Mutational analysis of a minibinder against ribosomal protein uL13

The target is bacterial large ribosomal subunit protein uL13.

Target sequence: MTDTYTIDATGKKIGRIATEAARVLMGKHTPSYAPNKAGTTRVSIENASQLSITEGKLRQKEYDRYSGYPGGRSTLRMEEVIEKKGHKEIVRHAVKGMLPKNRLQAPRLKRLTVTD

Starting binder sequence: QSLLERIREAERFARRGARRTVDDLFEEMGIPDSPEVRRSKAELARYIAEDFLEVLLEELLEEYRNQ

In silico complex, binder last:
């Protein structure tokens, strides 16, 4: 009765994954979509640890700026966020960020599963 | 509503979504606010917003082409 939409994160960027997931969670993929309905389709994002991240763009300029000191702890790069939160949480928060911030956000997020 | 207006809406939506994503992640990590942290958040948010916007524009232009 309730269907599941599966997204393979392998090789995809966070924005692609999150935008697709949010669209499905809102029900925009069906003719029964309504802005005041939470929707019923479950979304499963798989292989989140295999998503594509352009790590080099966010190199630690702060470390290089202060020449030689390992003092980059005042700034975080995407790599460090991943080490602390994991791929699953980053993807989950990106999906949340793409959902409207209203009463329907929490019910929609309950239908989201993210696995590595 | 014009294509330009829809593009600007997508830009605002992508930036807002990216900022919320980064703010939530940093808050959960318990990182104190500082000028350096705000710069890092802004850089990360810009990176994520560009990724969100790319997808939104692809969808918008596909819709426009199919009219």
């Amino acid at each position: 009765m309730t269907d599941t939409y599966t997204i393979d994160a392998t090789g995809k960027k966070i924005g692609r994954i999150a935008t697709e997931a949010a669209r499905v969670l809102m029900g925009k993929h069906t003719p029964s979509y309504a802005p005041n309905k939470a929707g019923t389709t479950r979304v499963s994002i798989e292989n989140a640890s295999q998503l594509s991240i352009t790590e080099g763009k966010l190199r630690q300029k702060e470390y290089d700026r202060y020449s030689g000191y390992p003092g980059g702890r005042s700034t975080l790069r995407m790599e460090e966020v991943i080490e602390k939160k994991g791929h699953k949480e980053i993807v989950r928060h990106a999906v949340k960020g793409m959902l409207p911030k209203n009463r329907l956000q929490a019910p929609r997020l309950k239908r989201l599963t993210v696995t590595d | 509503q014009s294509l330009l207006e829809r593009i600007r809406e997508a830009e605002r939506f992508a930036r807002r979504g990216a900022r919320r994503t980064v703010d939530d992640l940093f808050e959960e990590m318990g990182i104190p606010d500082s000028p350096e942290v705000r710069r890092s958040k802004a850089e990360l948010a810009r990176y994520i917003a560009e990724d969100f916007l790319e997808v939104l524009l692809e969808e918008l232009l596909e819709e426009y082409r199919n009219q």

All structures and binding outcomes described here are computational predictions, and none has been measured.

The first mutant combines R20Y, E36N and Y47H. In the starting binder, the initial baseline, R20 rests on target K101 and E36 on target S74, while Y47 contacts target T54, K57 and M78 and hydrogen-bonds to the T54 backbone. Introduced into the baseline, these mutations produce a large loss in predicted binding. No reliable pose emerges, so the cause is unresolved.

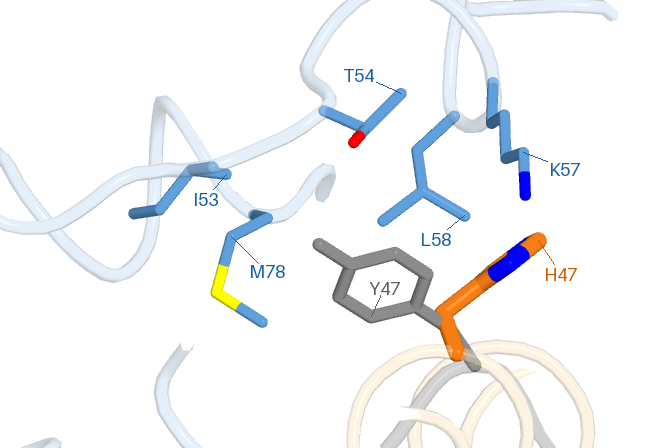
Y47H overlaid on the baseline pose near target T54, K57 and M78, with the old side chain gray, the new one orange and target residues blue. Throughout, dashed lines are the polar contacts of just the one model drawn; the text goes by what most predictions agree on, which may be fewer bonds.

The next mutant carries G17A, I48L, D51S and E59D. G17 grazes target G97, I48 contacts target M78, and E59 skims target T19 and R23. D51 lies against target K13 and hydrogen-bonds to the backbone of target I14 and G15. Predicted engagement improves, and this mutant becomes the baseline. A17 reaches target M98, L48 adds target I14, S51 keeps the bond to target G15, and D59 has no stable partner. The added nonpolar packing may explain the gain, although no mutation is isolated.

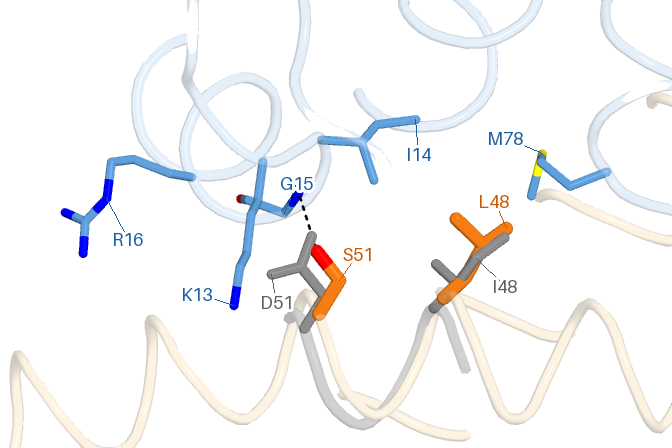
D51S and I48L near target K13, I14, G15 and M78.

D24S, L44I and Y47F alter a salt bridge to target K96, a contact with target R77 and M78, and another with M78, respectively. After these mutations, the binder shows a gain in predicted affinity, and all three are carried forward. S24 hydrogen-bonds to target H93, I44 stays on target M78, and F47 meets target E55 and M78. The tyrosine made no hydrogen bond to the target in the preceding baseline, so a purely nonpolar ring may suit the methionine better.

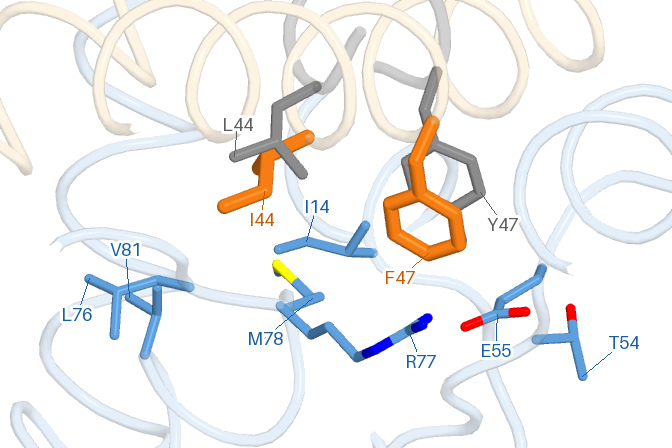
Y47F and L44I near target E55, R77 and M78.

T21W, S24R and R39M are tested together. T21 sits against target H93 and A94, S24 bonds to the same histidine, and R39 brushes target Y69. Against the target, this form is predicted to perform far worse than the baseline. It cannot be placed with confidence. Tryptophan and arginine may be too bulky where the binder's first helix meets the target helix.

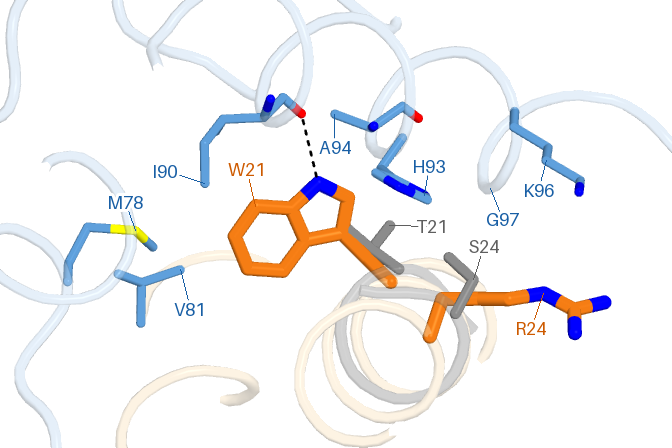
T21W and S24R near target H93, A94 and K96.

T21W next appears with A17R and R39D, changing the residues on target H93 and A94, on target M98 and at the edge of target Y69, respectively. In the baseline, the set produces a large loss in predicted binding. Again there is no dependable pose. The shared tryptophan is the natural suspect, but it is not tested alone.

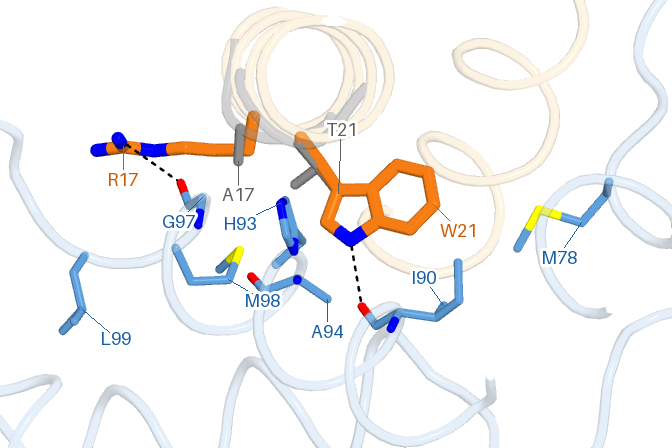
T21W and A17R near target H93, A94 and M98.

A17G, S24D, I44L and S51D restore starting residues at positions that touch target M98, H93, M78 and G15, respectively. Modelled engagement is reduced relative to the baseline. D24 recovers its salt bridge to target K96, but G17 hardly reaches target M98, and binder R20 loses a hydrogen bond to the backbone of target G97. The result suggests that the four displaced residues matter as a group.

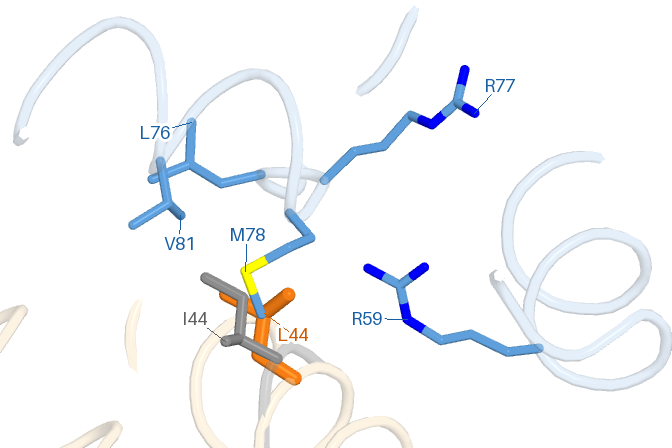
I44L near target L76, R77 and M78.

Another mutant combines M29F, S40I and F47I. M29 lies against target V81, K84 and K85, S40 hydrogen-bonds to the backbone of target L76, and F47 contacts target E55 and M78. With these mutations, the binder is expected to lose affinity. I47 scarcely reaches target M78, I40 lacks the hydrogen bond, and F29 shifts toward target E89. The salt bridge between binder E28 and target K85 also breaks, and any of these changes could contribute.

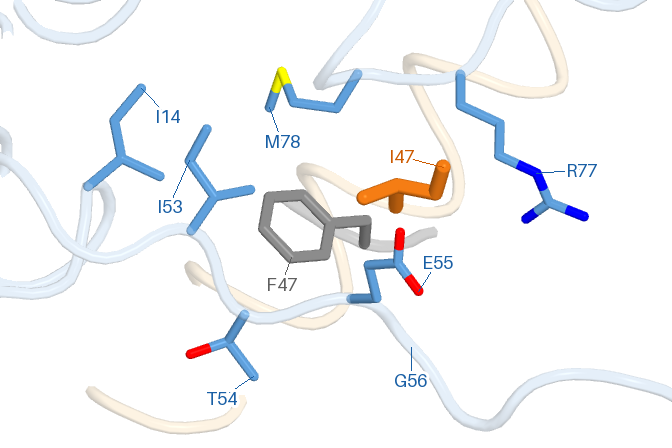
F47I near target E55 and M78.

L56V shortens a side chain that only grazes target T19. This form performs worse than the baseline in the prediction. V56 has no persistent contact, and binder R20 loses its bond to target G97. The local contacts do not explain the loss, though valine's lower helix propensity might.

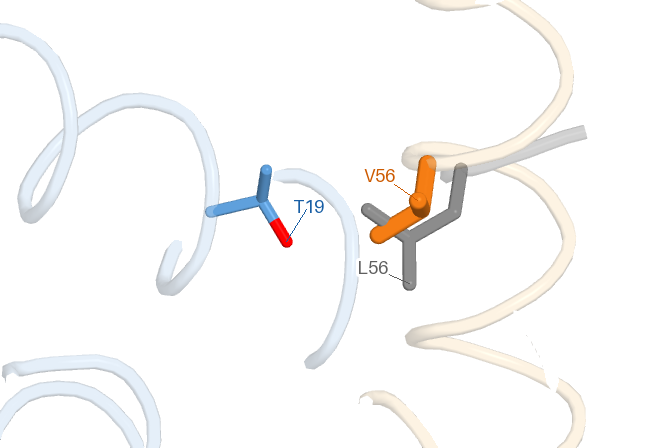
L56V near target T19.

M29E, V37L and R39Y replace the methionine on target V81, K84 and K85 and two residues that skim target S74 and Y69. Introduced together, they produce a loss in predicted binding. L37 and Y39 remain marginal, while E29 puts a negative charge near target E89. Binder E28 loses its salt bridge and binder I44 leaves target M78. Repulsion and reduced nonpolar packing are plausible causes.

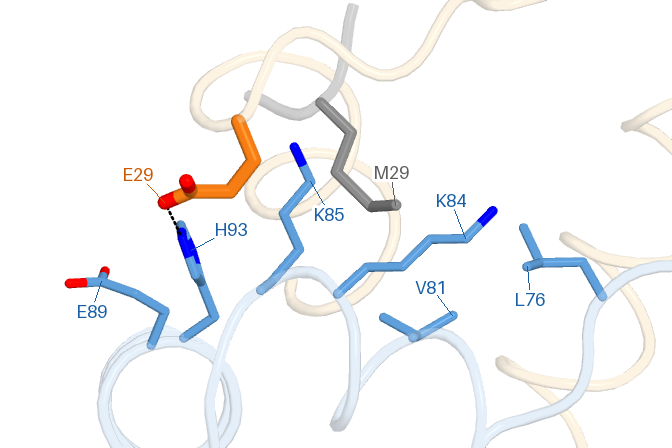
M29E near target V81, K84, K85 and E89.

V55A trims a residue of the second helix that rests on target R16 and T19. Computed engagement improves, and the mutation joins the baseline. A55 keeps both contacts and adds a hydrogen bond from its backbone to target R16. The smaller, helix-favoring side chain probably allows a closer fit.

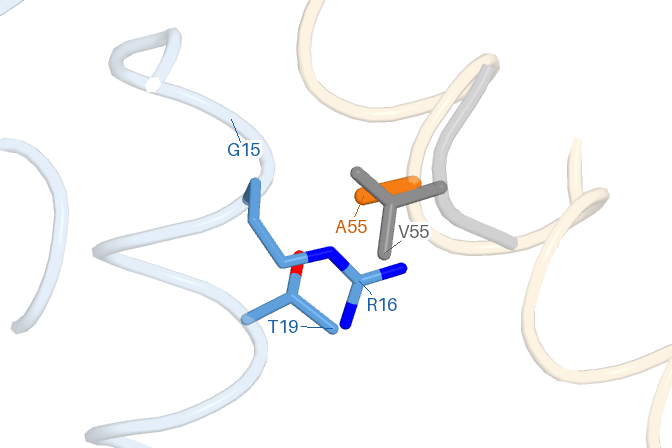
V55A near target G15, R16 and T19.

R20A, T21S, F52W and E54D follow. R20 bonds to target G97 and leans on target K101, and T21 contacts target H93 and A94. F52 covers target G15, A94 and M98, and E54 pairs with target K13. After these mutations, predicted affinity falls far below the baseline. A20 nearly loses contact and D54 forms no salt bridge, although S21 bonds to the target backbone and W52 adds target A18. Losing the arginine, or altering the close fit at positions 21 and 52, may outweigh these additions.

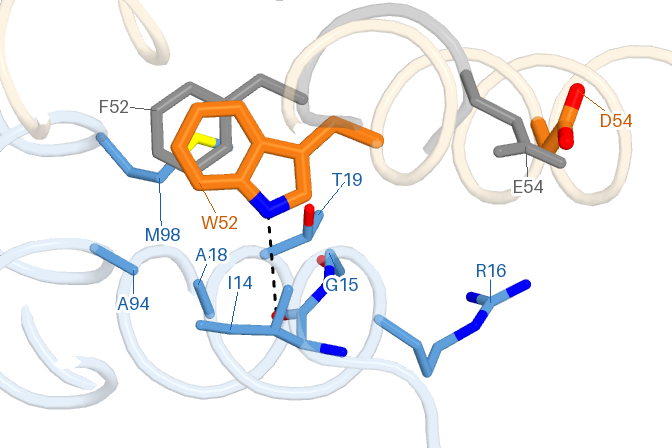
F52W and E54D near target G15, A18, A94 and M98.

R20E, T21V, I44Q and D59W again change the residues on target G97 and H93, along with I44 on target R77 and M78, and D59, which now pairs with target R16. This form is predicted to perform far worse than the baseline. E20 gains a salt bridge to target K101 but lacks the backbone bond, and V21 keeps the threonine's contacts. Q44 trades packing on target M78 for a bond to its backbone, and W59 moves to target R23. The new interactions apparently do not compensate for those removed.

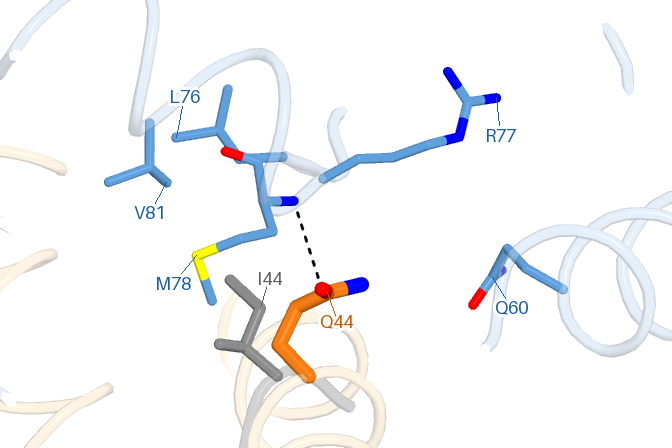
I44Q near target R77 and M78.

E54R reverses the charge of the residue paired with target K13. Introduced into the baseline, it produces no net change in predicted binding and is not kept. R54 finds no lasting partner, which suggests that this salt bridge contributes little.

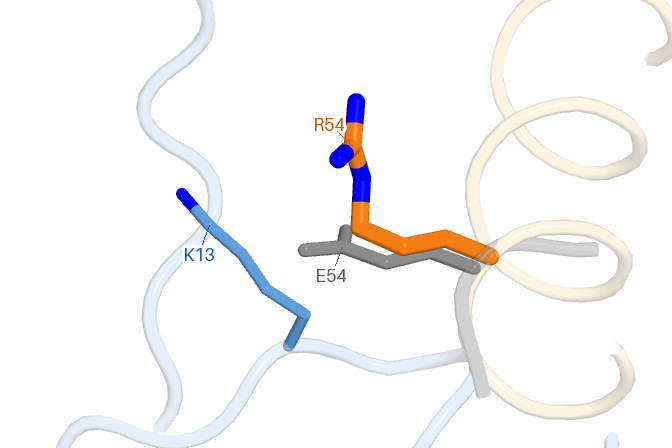
E54R near target K13.

S51Y puts a large ring in place of the serine bonded to the backbone of target G15. Predicted engagement is comparable to the baseline, which keeps S51. Y51 contacts target K13, I14 and K57 and bonds to the backbone of target T54, while binder L48 loses target I14. The gains and losses seem to cancel.

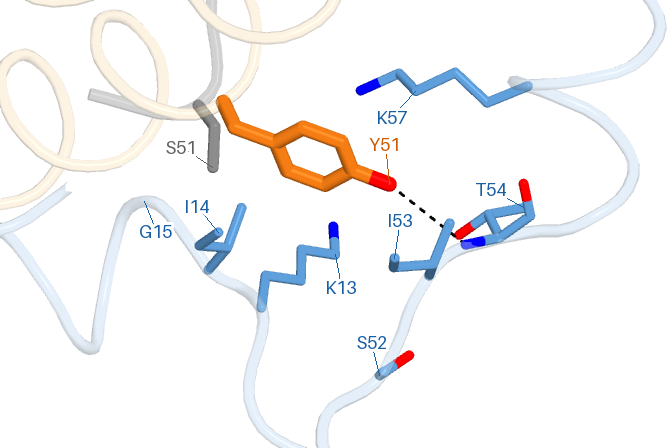
S51Y near target K13, I14, G15, T54 and K57.

E27D, E28D and S40I come next. E27 has no stable contact, E28 pairs with target K85 and hydrogen-bonds to target H93, and S40 bonds to target L76. After these mutations, predicted affinity is level with the baseline, which stays unchanged. D27 remains free, D28 keeps the salt bridge without the histidine bond, and I40 rests on target R77. Both lost hydrogen bonds appear replaceable, perhaps offset by new packing of binder L25 on target V81 and K85.

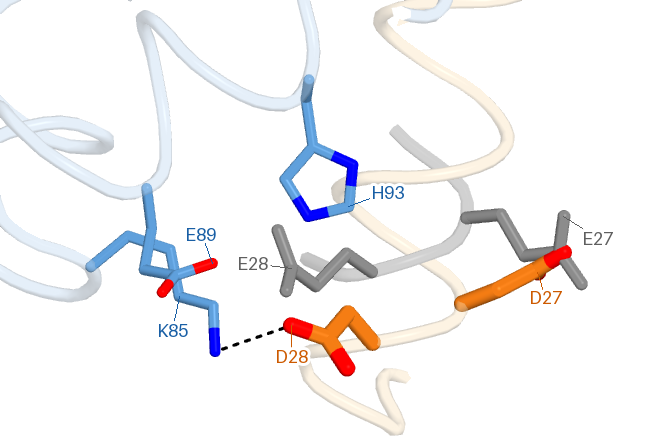
E28D and E27D near target K85, E89 and H93.

E36D shortens a residue in glancing contact with target S74. In the model, this form performs on a par with the baseline and is not adopted. D36 gains a hydrogen bond to target S74, which may be worth little at a peripheral site where water competes.

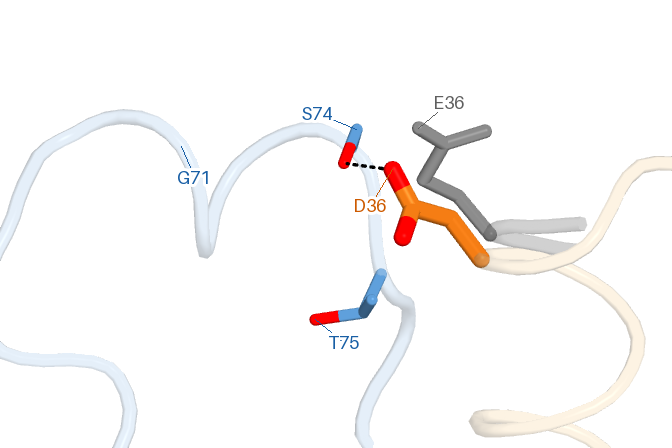
E36D near target S74 and T75.

A17S, R20P, L25V and E58D alter contacts with target M98, with G97 and K101, with I90 and H93, and with R16, respectively. Together they produce a large loss in predicted binding. The binder shifts, placing S17 on target R23, P20 on target K28, V25 on target M26 and P100, and D58 by target K57. Proline may distort the first helix, although its effect is not separated from the others.

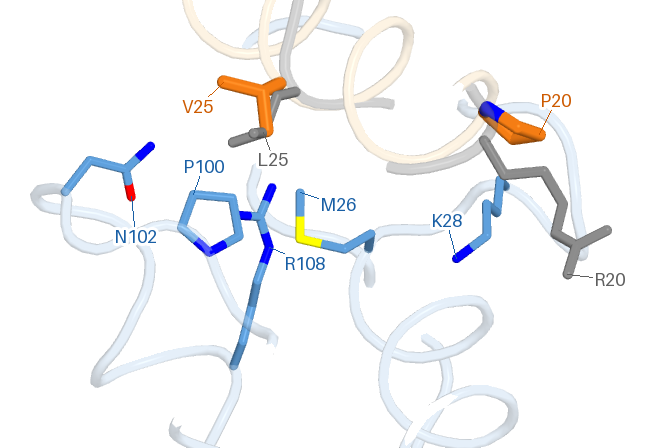
L25V and R20P near target M26, K28 and P100, with the baseline binder overlaid on the mutant's pose.

A17R, S40I and S51D replace the alanine on target M98 and the serines bonded to target L76 and G15. Predicted engagement is reduced relative to the baseline. R17 bonds to the backbone of target M98, D51 bonds to that of target I14 and G15, and I40 meets target R77, but binder R20 loses its hold on target G97. Because S40I was tolerated in another combination, displacement of R20 or the charge at position 51 is the likelier cause.

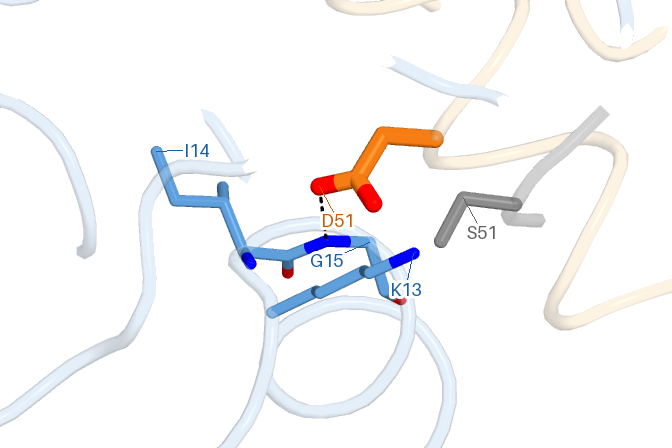
S51D near target K13, I14 and G15.

The best design is the baseline established by V55A, which also carries G17A, D24S, L44I, Y47F, I48L, D51S and E59D. It is predicted to bind far better than the starting binder, with a confidently modelled interface.

Final binder sequence: QSLLERIREAERFARRAARRTVDSLFEEMGIPDSPEVRRSKAEIARFLAESFLEALLEDLLEEYRNQ

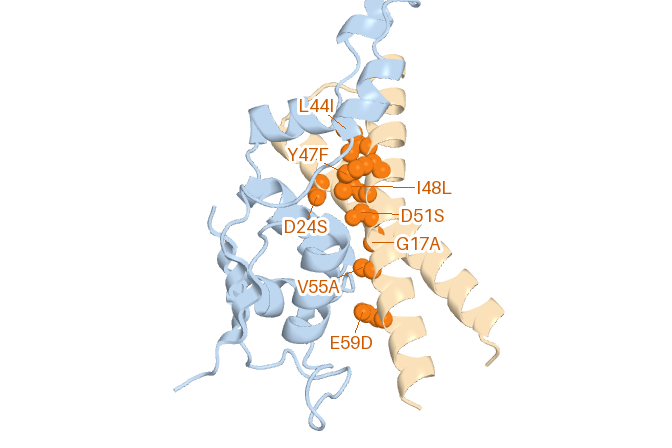
The final complex, with the target pale blue, the binder pale orange and the side chains that differ from the start as orange spheres.

The predictions favor a binder whose two helices cover the target's nonpolar patches. Binder F13, A17 and F52 gather around target M98, I44 and F47 cover target M78, and L48 meets target I14. Binder L25, F26 and M29 extend the packing over target I90, L76, V81 and K85. Compact side chains are favored at positions 17, 21, 24 and 55, although only alanine at 55 has an individually isolated benefit. Leucine is preferred to valine at 56.

Among polar residues, the predictions favor arginine at 20, bonded to the backbone of target G97, and threonine at 21. Every mutant replacing either fares far worse, always in company with other mutations. The best design also has acidic residues at 28, facing target K85, and at 58 and 59, facing target R16. Positions 36 and 54 tolerate the single changes tried, and 51 accepts serine or tyrosine. Combinations that put bulk at 17 or 21, proline in the first helix, a negative charge at 29 or 51, or a polar or smaller residue against target M78 are disfavored, even when they add hydrogen bonds.